# Side-chain recognition between an antibody Fv and rice actin-depolymerizing factor 4

The target is actin-depolymerizing factor 4 from Oryza sativa subsp. japonica.

Target sequence: MANSSSGVAIHDDCKLKFNELQSKRMHRFITFMMDNKGKEIIVDKIGDRTTSYEDFTSSLPEGDCRFAIYDFDFLTAEDVPKSRIFYILWSPDNAKVRSKMLYASSNERFKKELNGIQLEVQATDAGEISLDALKDRVK

Starting Fv, with heavy (HC) and light (LC) chains each numbered sequentially: VH: EVQLVESGAEVKKPGSSVKVSCKASGYTFTEYNIHWVRQAPGQGLEWMGGILPFMGKAWYAQKFQGRVTITADESTSTAYMELSSLRSEDTAVYYCARNGRIFVLQGEVWGQGTTVTVSS VL: QSALTQPASVSGSLGQSVTISCTGTSSVILGRGYVSWYQQHPGKAPNLMIYETLRASGVSNRFSGSKSGNTASLTISGLQAEDEADYYCSSADSSYNAVFGGGTKLTVL

Computed backbone of the complex, before any changes:
């Protein structure tokens, strides 16, 4: 087990909104960000169930990091509608080094607070979270 | 501009099949679902099935299971609906509709409709 | 057909308001907020007006949607001649097979 963490706090809304998505399927996605002082993870954006995948990926900044939850709908091999909850660490190459380090060091603790994540992706560009990339993860 | 353009009208005999195409443009084809909805003359709207193009997989209304096949060709950005063993009650206008990446139909954009007439 | 029930027709005078109801049975997920409303003029494809309780892009604010329990309502205020059309609600069952109501013909007097 890693012995270090960033010491960043997690705003209560993060777990509340995740629970709405996970238990009640109220949201398609949630993005989370550090507050301005880098001391607390807060909710950034919430997409409803009608949000397109392109709208989701467009909500991820090219020059900064985010944590994201995306509820991915697919059909199983038996043609049964199912979903899987992806946790995404968005850490683009253009983000500031300090930001990338802060998100990376906070990642494991934040994932633990979001009980019910099913799949995880770390991404530095949109190709790593394309629909094909997600599809390959759910098999 | 997002558009769905369907193939032309068809006149068919009972027992035959019809395959209607729905050419999408103005968006990334694999990011949206496509649904097929028909409307018999003077009647309401009837859902036939939907497809997730990024997976090439479809699900169907029970009424049409076994007679309908919905497919998608990513390379041409085109969805297809094939209905077999046609009967006179299959005479209808057949619509494709673009949907967000949810399973629930919320048809944001519709094709112009394809009239299929089944007569002996 | 229908696990969704709409009145067959409604009417209203120019400038007035009308409300079209759509009630789902327990077999549909309308009560979870999954309801949409379509307007259809003769010979035309359906046009999405409301999804859940939100107006679709480009739809006049004269159209509004609401839901209480298993009943959704479409309200059209300031009726205009072009509002005369058929209106359909839709939802889905728990397997996401879509369901349409029987449709409501709106007559503007």
């Amino acid at each position: 087990m890693a012995n270090s963490s960033s010491g960043v706090a997690i705003h209560d809304d993060c777990k509340l909104k995740f629970n709405e998505l996970q238990s009640k399927r109220m949201h398609r996605f949630i993005t989370f960000m550090m507050d301005n002082k880098g001391k607390e993870i807060i909710v950034d954006k919430i997409g409803d169930r009608t949000t397109s995948y392109e709208d989701f990926t467009s909500s991820l900044p090219e020059g900064d990091c985010r944590f994201a939850i995306y509820d991915f709908d697919f059909l199983t091999a038996e043609d049964v509608p199912k979903s899987r909850i992806f946790y995404i660490l968005w850490s683009p190459d253009n983000a500031k080094v300090r930001s990338k380090m802060l998100y990376a060091s906070s990642n494991e603790r934040f994932k633990k607070e979001l009980n019910g994540i099913q799949l995880e992706v770390q991404a530095t560009d949109a190709g790593e979270i394309s629909l094909d990339a997600l599809k390959d993860r759910v098999k | 501009e997002v558009q769905l353009v369907e193939s032309g009208a068809e006149v068919k005999k009972p027992g035959s099949s019809v395959k209607v195409s729905c050419k999408a443009s103005g968006y990334t084809f694999t990011e949206y679902n496509i649904h097929w909805v028909r409307q018999a003359p003077g009647q309401g709207l009837e859902w036939m099935g939907g497809i997730l193009p990024f997976m090439g997989k479809a699900w169907y209304a029970q009424k049409f299971q076994g007679r309908v096949t919905i497919t998608a060709d990513e390379s041409t950005s085109t969805a297809y609906m094939e209905l077999s063993s046609l009967r006179s009650e299959d005479t209808a206008v057949y619509y494709c509709a673009r949907n967000g990446r949810i399973f629930v139909l919320q048809g944001e954009v519709w094709g112009q409709g394809t009239t299929v007439t089944v007569s002996s | 057909q229908s696990a969704l029930t709409q009145p067959a027709s409604v009417s209203g005078s120019l400038g007035q308001s009308v409300t079209i109801s759509c009630t789902g049975t327990s077999s549909v997920i309308l009560g979870r907020g999954y309801v949409s409303w379509y307007q259809q003029h003769p010979g035309k494809a359906p046009n999405l007006m409301i999804y859940e309780t939100l107006r679709a892009s480009g739809v006049s604010n004269r159209f509004s949607g609401s839901k209480s329990g298993n009943t959704a309502s479409l309200t059209i205020s300031g009726l205009q001649a072009e509002d005369e059309a058929d209106y359909y609600c839709s939802s889905a069952d728990s397997s996401y097979n879509a369901v349409f109501g029987g449709g409501t013909k709106l007559t503007v007097l």

All structures and binding effects described here are computed, and only experiments could confirm them.

## 1. HC R101Q

Glutamine replaces HC R101 in CDR-H3. The starting design has no reliable placement on the target, so the arginine has no assignable partners. Predicted stability stays equally poor, and the placement remains unresolved. Removing this charge is apparently not enough.

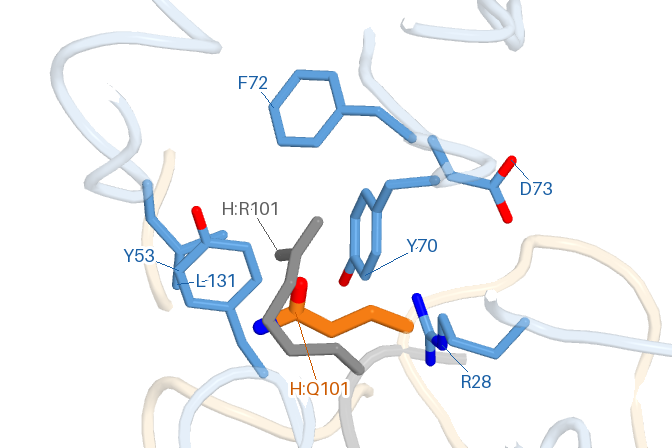
HC R101Q is shown near target R28, Y53 and D73, with the old side chain gray, the new one orange and target residues blue. Throughout, dashed lines are the polar contacts of just the one model drawn; the description keeps to bonds found in a majority of the models.

## 2. HC K57V

HC K57 in CDR-H2, likewise without defined contacts, becomes valine. The complex is predicted to be no more stable. A short, nonpolar side chain here yields no credible binding mode, and the starting sequence remains the working design.

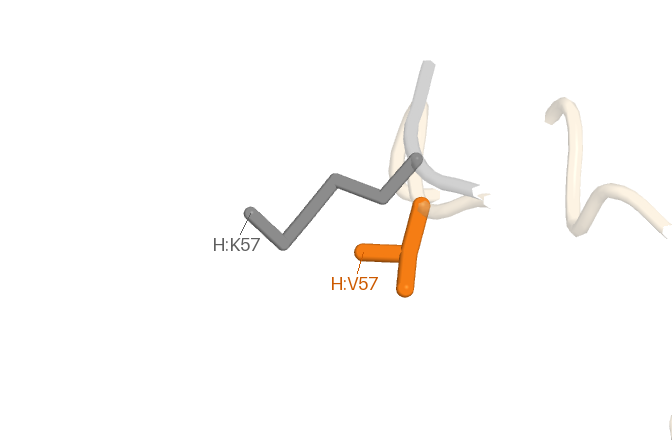
HC K57V is shown with the old binder superimposed on the new pose and no target residue near enough to draw.

## 3. HC M55E/I102G

This candidate puts an acid in CDR-H2 and removes a branched side chain from CDR-H3. Neither old residue has identifiable partners. The pair leaves predicted stability as poor as before, and without a dependable model of the complex, neither replacement can be judged separately.

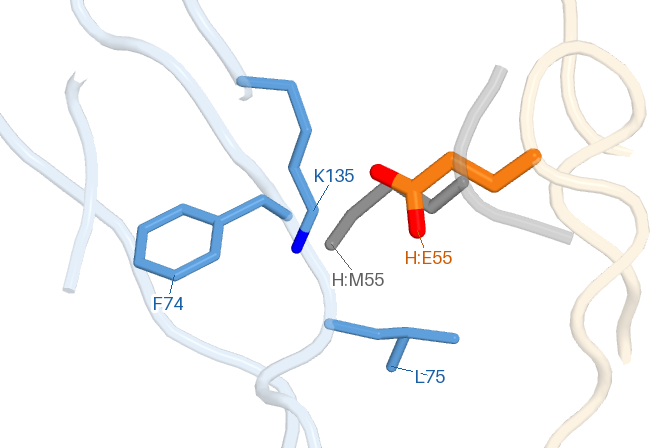
HC M55E is shown beside target F74, L75 and K135.

## 4. HC R101G

HC R101, still without assignable contacts, becomes glycine. The replacement is predicted to stabilize the complex, and this candidate becomes the working design.

The Fv now takes a defined position, with HC G101 grazing target R28 and D73. Since glutamine does not help, the likely benefit is glycine's small size or backbone freedom, either of which could let CDR-H3 settle against the target.

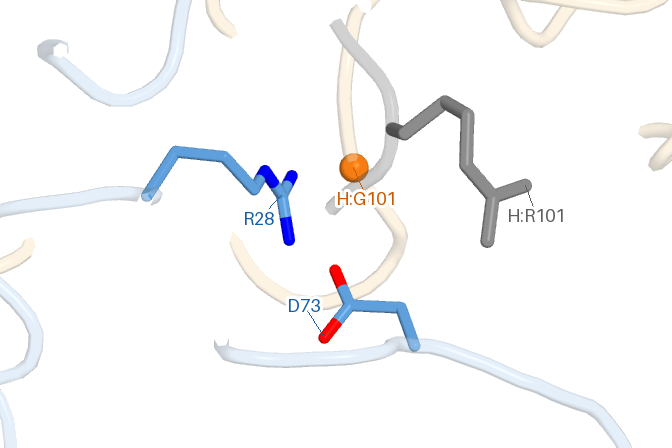
HC R101G is shown with target R28 and D73, the old binder overlaid on the new pose.

## 5. HC E31G/I102G

Two residues become glycine. HC E31 in CDR-H1 rests against target Y53 and E54 and hydrogen-bonds to the E54 backbone, bringing two negative charges close together. HC I102 contacts target D73, F74, L75 and P81, and its backbone hydrogen-bonds to D73.

Together the replacements are predicted to stabilize the complex greatly, and both are carried forward.

HC G31 only brushes target S52 and Y53, as HC G102 does R28 and D73. However, HC G101 gains a backbone-to-backbone hydrogen bond with target T51, while HC F103 gains a backbone bond to D73 and packing against F74. Some contacts disappear, including the bonds from HC Y32 to target T50 and from HC G100 to R28. Less bulk plausibly lets the loops reseat, although this candidate cannot divide the credit.

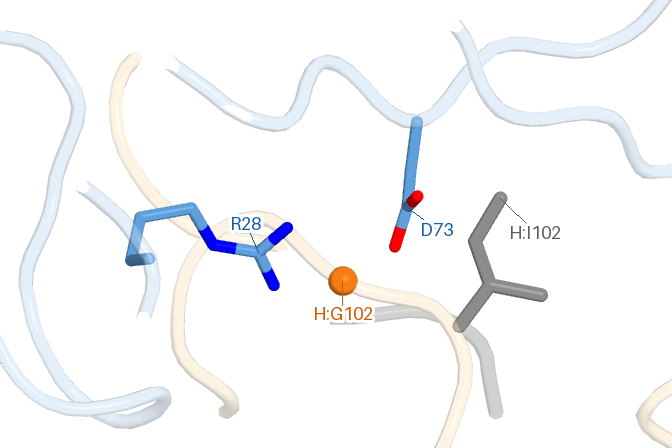
HC I102G is shown with target R28 and D73, the old binder overlaid on the new pose.

## 6. HC G31E

Glutamate returns in place of HC G31, which lies lightly against target S52 and Y53. This is predicted to destabilize the complex.

The glutamate again contacts target Y53 and E54 and bonds to the E54 backbone, but the hydrogen bonds from HC T28 to E54 and from HC G101 to T51 are lost. Glycine at HC position 31 therefore contributes in its own right, perhaps because a side chain here keeps neighboring groups from their partners.

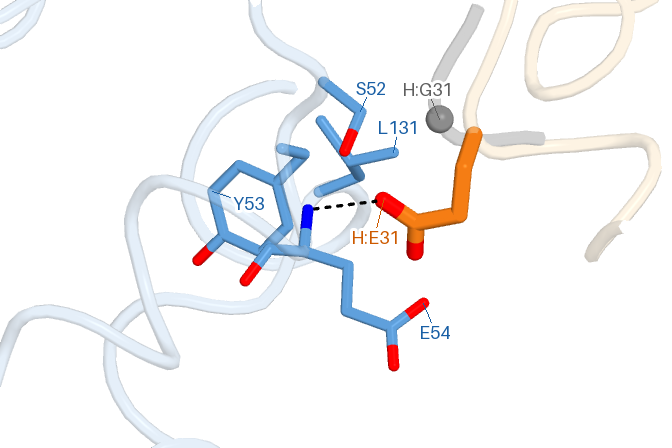
HC G31E is shown among target S52, Y53, E54 and L131.

## 7. HC L52H/F54Y

Two CDR-H2 residues become more polar. HC L52 lies against target F74 and L75, and HC F54 against F72, L131 and K135. The prediction is a less stable complex.

The Fv adopts a different pose, in which neither new residue keeps a consistent target contact. Polar groups may suit this largely hydrophobic patch poorly, but the paired change does not show which is responsible.

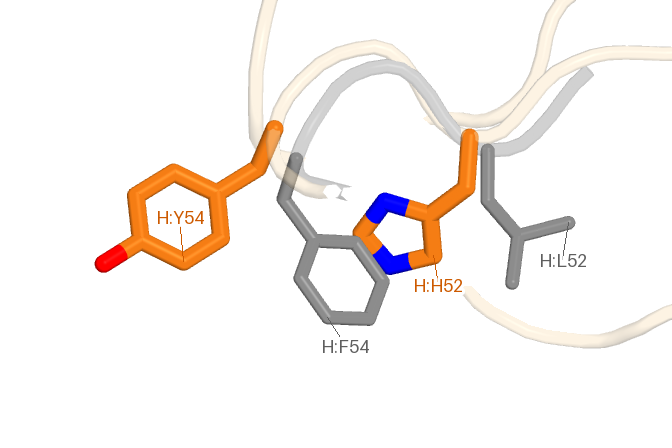
HC L52H/F54Y is shown with the old binder superimposed on the new pose and no target residue within drawing range.

## 8. LC Y34F

LC Y34 in CDR-L1, which skims target R25 and R49, loses its hydroxyl. Predicted stability is essentially unchanged, and the working design keeps tyrosine.

Phenylalanine packs more fully against both arginines. Meanwhile, framework residue LC Y51 trades its contacts with target D48 for packing against R49, and HC Q106 loses contact with R49. These gains and losses seem to cancel.

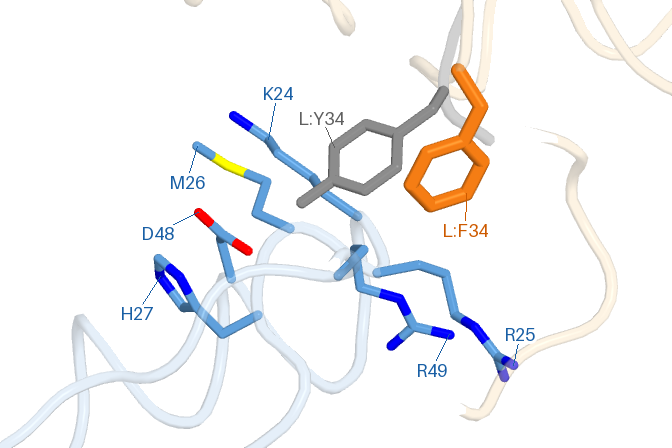
LC Y34F is shown with nearby target residues, including R25, D48 and R49.

## 9. HC W59S

Serine replaces HC W59, a CDR-H2 residue whose indole covers target L75 and P81. Strong destabilization of the complex is predicted.

The Fv can no longer be placed with confidence, so no new contacts can be assigned. Serine probably offers too little nonpolar surface to stand in for the ring against leucine and proline.

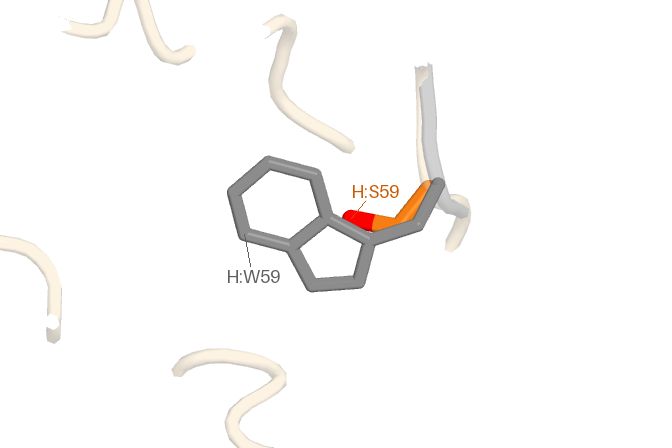
HC W59S is shown with the old binder overlaid on the new pose and no target residue close enough to include.

## 10. HC Y32D

HC Y32 in CDR-H1 rests on target S52 and hydrogen-bonds to D55. Replacing it with aspartate is predicted to destabilize the complex severely.

The aspartate scarcely reaches target S52 and makes no bond to D55. New hydrogen bonds form elsewhere, but HC W59 loses its packing against target L75 and P81, and HC Q106 its contact with R49. A short acid is probably a poor substitute because it lacks tyrosine's reach and donor hydroxyl, and may repel target D55.

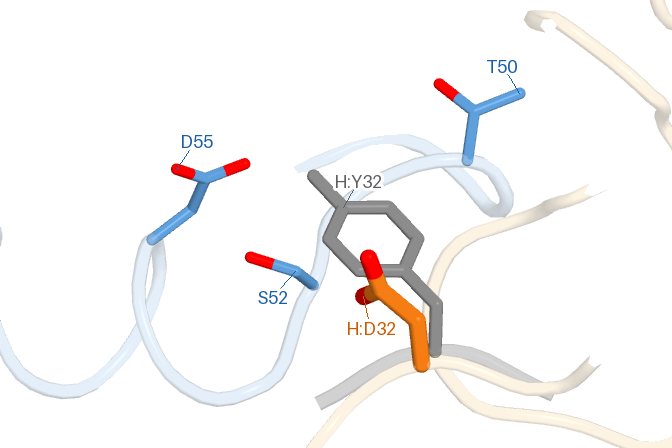
HC Y32D is shown beside target T50, S52 and D55.

## 11. HC F103Q/LC Y34Q

Glutamine replaces an aromatic residue in each chain. HC F103 contacts target D73, F74, L75, P81 and K82, with a backbone hydrogen bond to D73, whereas LC Y34 only grazes R25 and R49. This candidate is predicted to destabilize the complex greatly.

No reliable binding mode remains. Loss of the extensively packed HC phenylalanine is the likelier cause, but that is an inference from its contacts, and the LC replacement may also matter.

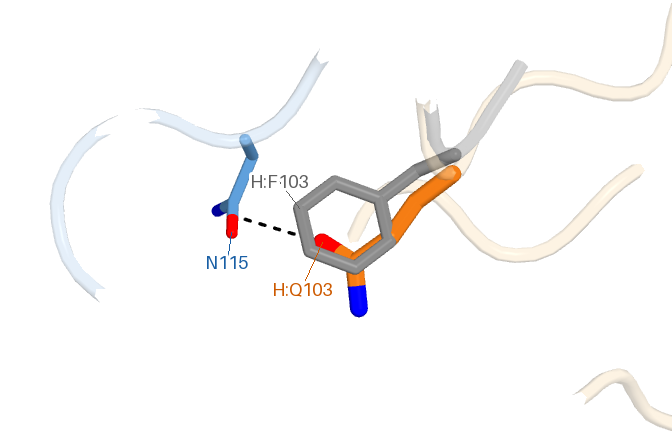
HC F103Q is shown near target N115, with the old binder superimposed on the new pose.

## 12. HC W59Y

HC W59, lying over target L75 and P81, now becomes tyrosine. The smaller ring is predicted to destabilize the complex, though less than serine does.

Tyrosine retains target L75 but misses P81. The backbone bonds from HC G101 to target T51 and from HC F103 to D73 also disappear, while HC F54 and K57 gain hydrogen bonds. Both replacements at this position suggest that the breadth of the indole helps seat the Fv.

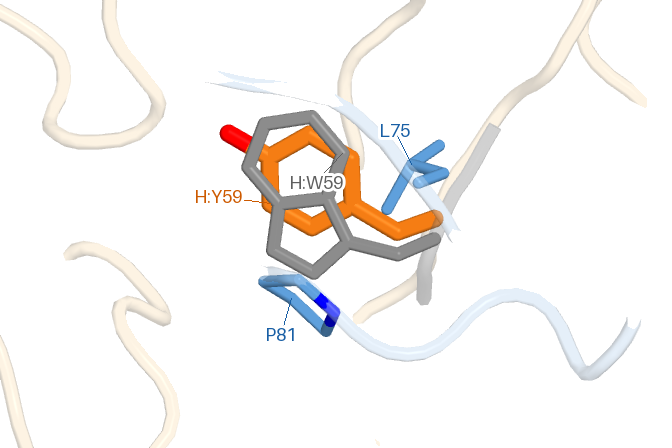
HC W59Y is shown with target L75 and P81.

## 13. HC F54Y

Here the only change is a hydroxyl added to HC F54, which sits against target F72, L131 and K135. The complex is predicted to be strongly destabilized.

Tyrosine keeps target F72 and L131 and bonds to the D73 backbone, but no longer packs against K135. HC L52 loses target L75, and HC G101 its bond to T51. Accommodating the hydroxyl may shift the interface at a cost that new contacts elsewhere do not repay. The penalty is milder in candidate 7, possibly because that Fv sits differently.

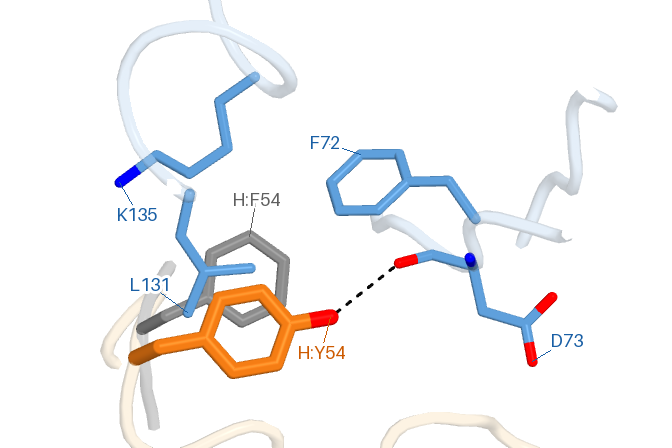
HC F54Y is shown among target F72, D73, L131 and K135.

## 14. HC M55Q

HC M55 contacts target F74, L75 and K135. Exchanging it for glutamine is predicted to leave the complex about as stable, so methionine stays.

Glutamine preserves the packing against target F74 and L75, gives up K135 and adds a hydrogen bond to the L75 backbone. This position seems to tolerate a polar side chain of similar length when its tip finds a partner.

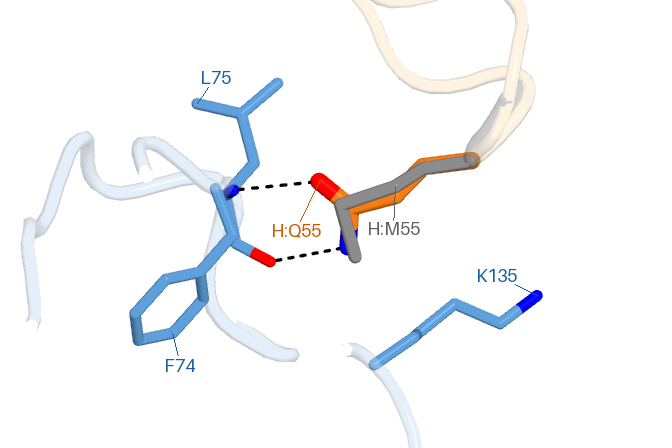
HC M55Q is shown beside target F74, L75 and K135.

## 15. HC G31L

Leucine replaces HC G31, with its glancing contacts to target S52 and Y53. The replacement is predicted to destabilize the complex.

Leucine packs against target Y53 and E54, yet the hydrogen bonds from HC T28 to E54, HC G101 to T51 and HC F103 to D73 are lost. Because a neutral side chain fares much as glutamate does, bulk or reduced backbone freedom is a better common explanation than charge.

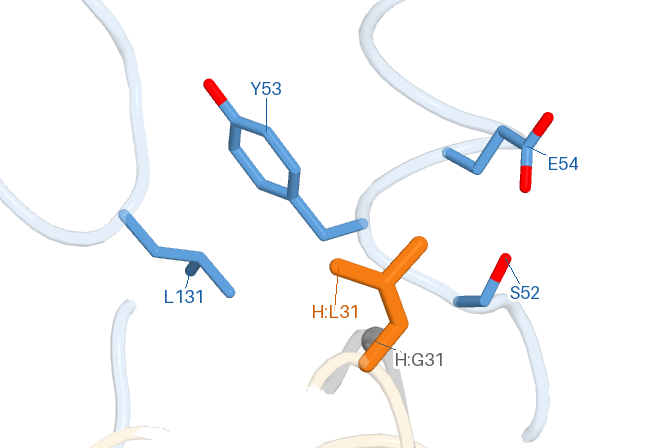
HC G31L is shown among target S52, Y53, E54 and L131.

## 16. HC T30K

HC T30 in CDR-H1, in marginal contact with target L131, becomes lysine. This is predicted to stabilize the complex slightly, and the replacement joins the working design.

The lysine forms a salt bridge with target D132, on a helix. Its length and positive charge suit that partner, and the gain may be small because pairing charges costs hydration and side-chain freedom.

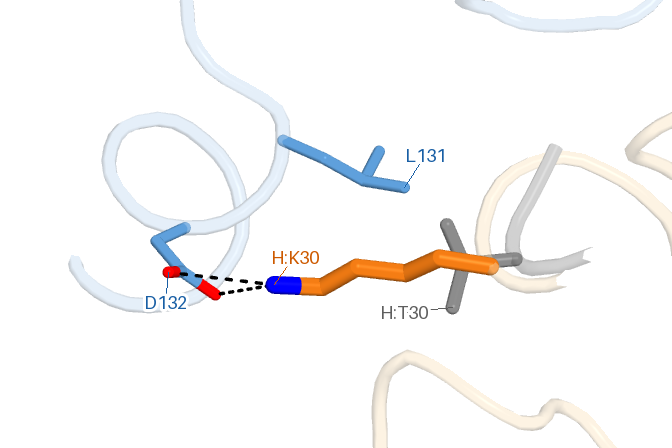
HC T30K is shown with target L131 and D132.

## The resulting design and what the target favors

The best design overall is candidate 16, which carries HC T30K/E31G/R101G/I102G and an unchanged LC. Its complex is predicted to be far more stable than the starting one, with moderate confidence in the modelled interface.

Final sequence: VH: EVQLVESGAEVKKPGSSVKVSCKASGYTFKGYNIHWVRQAPGQGLEWMGGILPFMGKAWYAQKFQGRVTITADESTSTAYMELSSLRSEDTAVYYCARNGGGFVLQGEVWGQGTTVTVSS VL: QSALTQPASVSGSLGQSVTISCTGTSSVILGRGYVSWYQQHPGKAPNLMIYETLRASGVSNRFSGSKSGNTASLTISGLQAEDEADYYCSSADSSYNAVFGGGTKLTVL

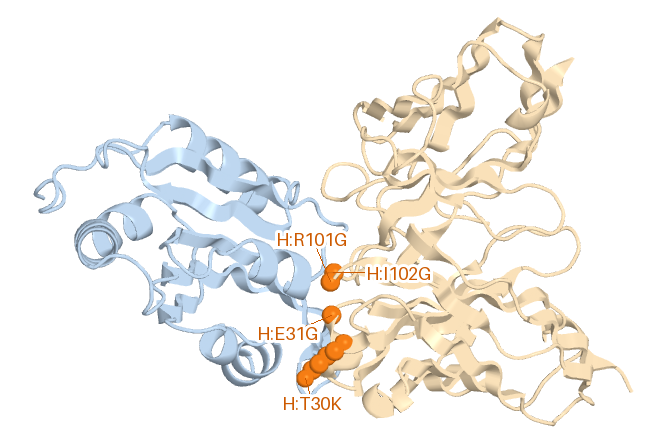
The whole final complex is shown with the target pale blue, the binder pale orange and side chains that differ from the start as orange spheres.

The predictions favor hydrophobic cover over target F72, F74, L75, P81 and L131, supplied mainly by HC L52, F54, M55, W59 and F103. Single replacements support phenylalanine at HC 54 and tryptophan at HC 59, while HC 55 also accepts glutamine. The case for HC L52 and F103 rests on contacts and paired replacements.

Around this patch, they favor hydrogen-bond donors and positive charges facing the target's acids: HC Y32 with D55, HC T28 with E54 and, for a slight gain, HC K30 with D132. The final model also pairs HC K57 with target D79 and LC Y51 with D48.

Glycine is favored at HC 31 and 101, apparently because it lets the loops settle and form hydrogen bonds. Glycine at HC 102 accompanies them, though its separate value is uncertain. The predictions argue against bulk at HC 31 or 101, a short acid at HC 32, a ring hydroxyl at HC 54 and a smaller side chain at HC 59, even where such a replacement brings new contacts.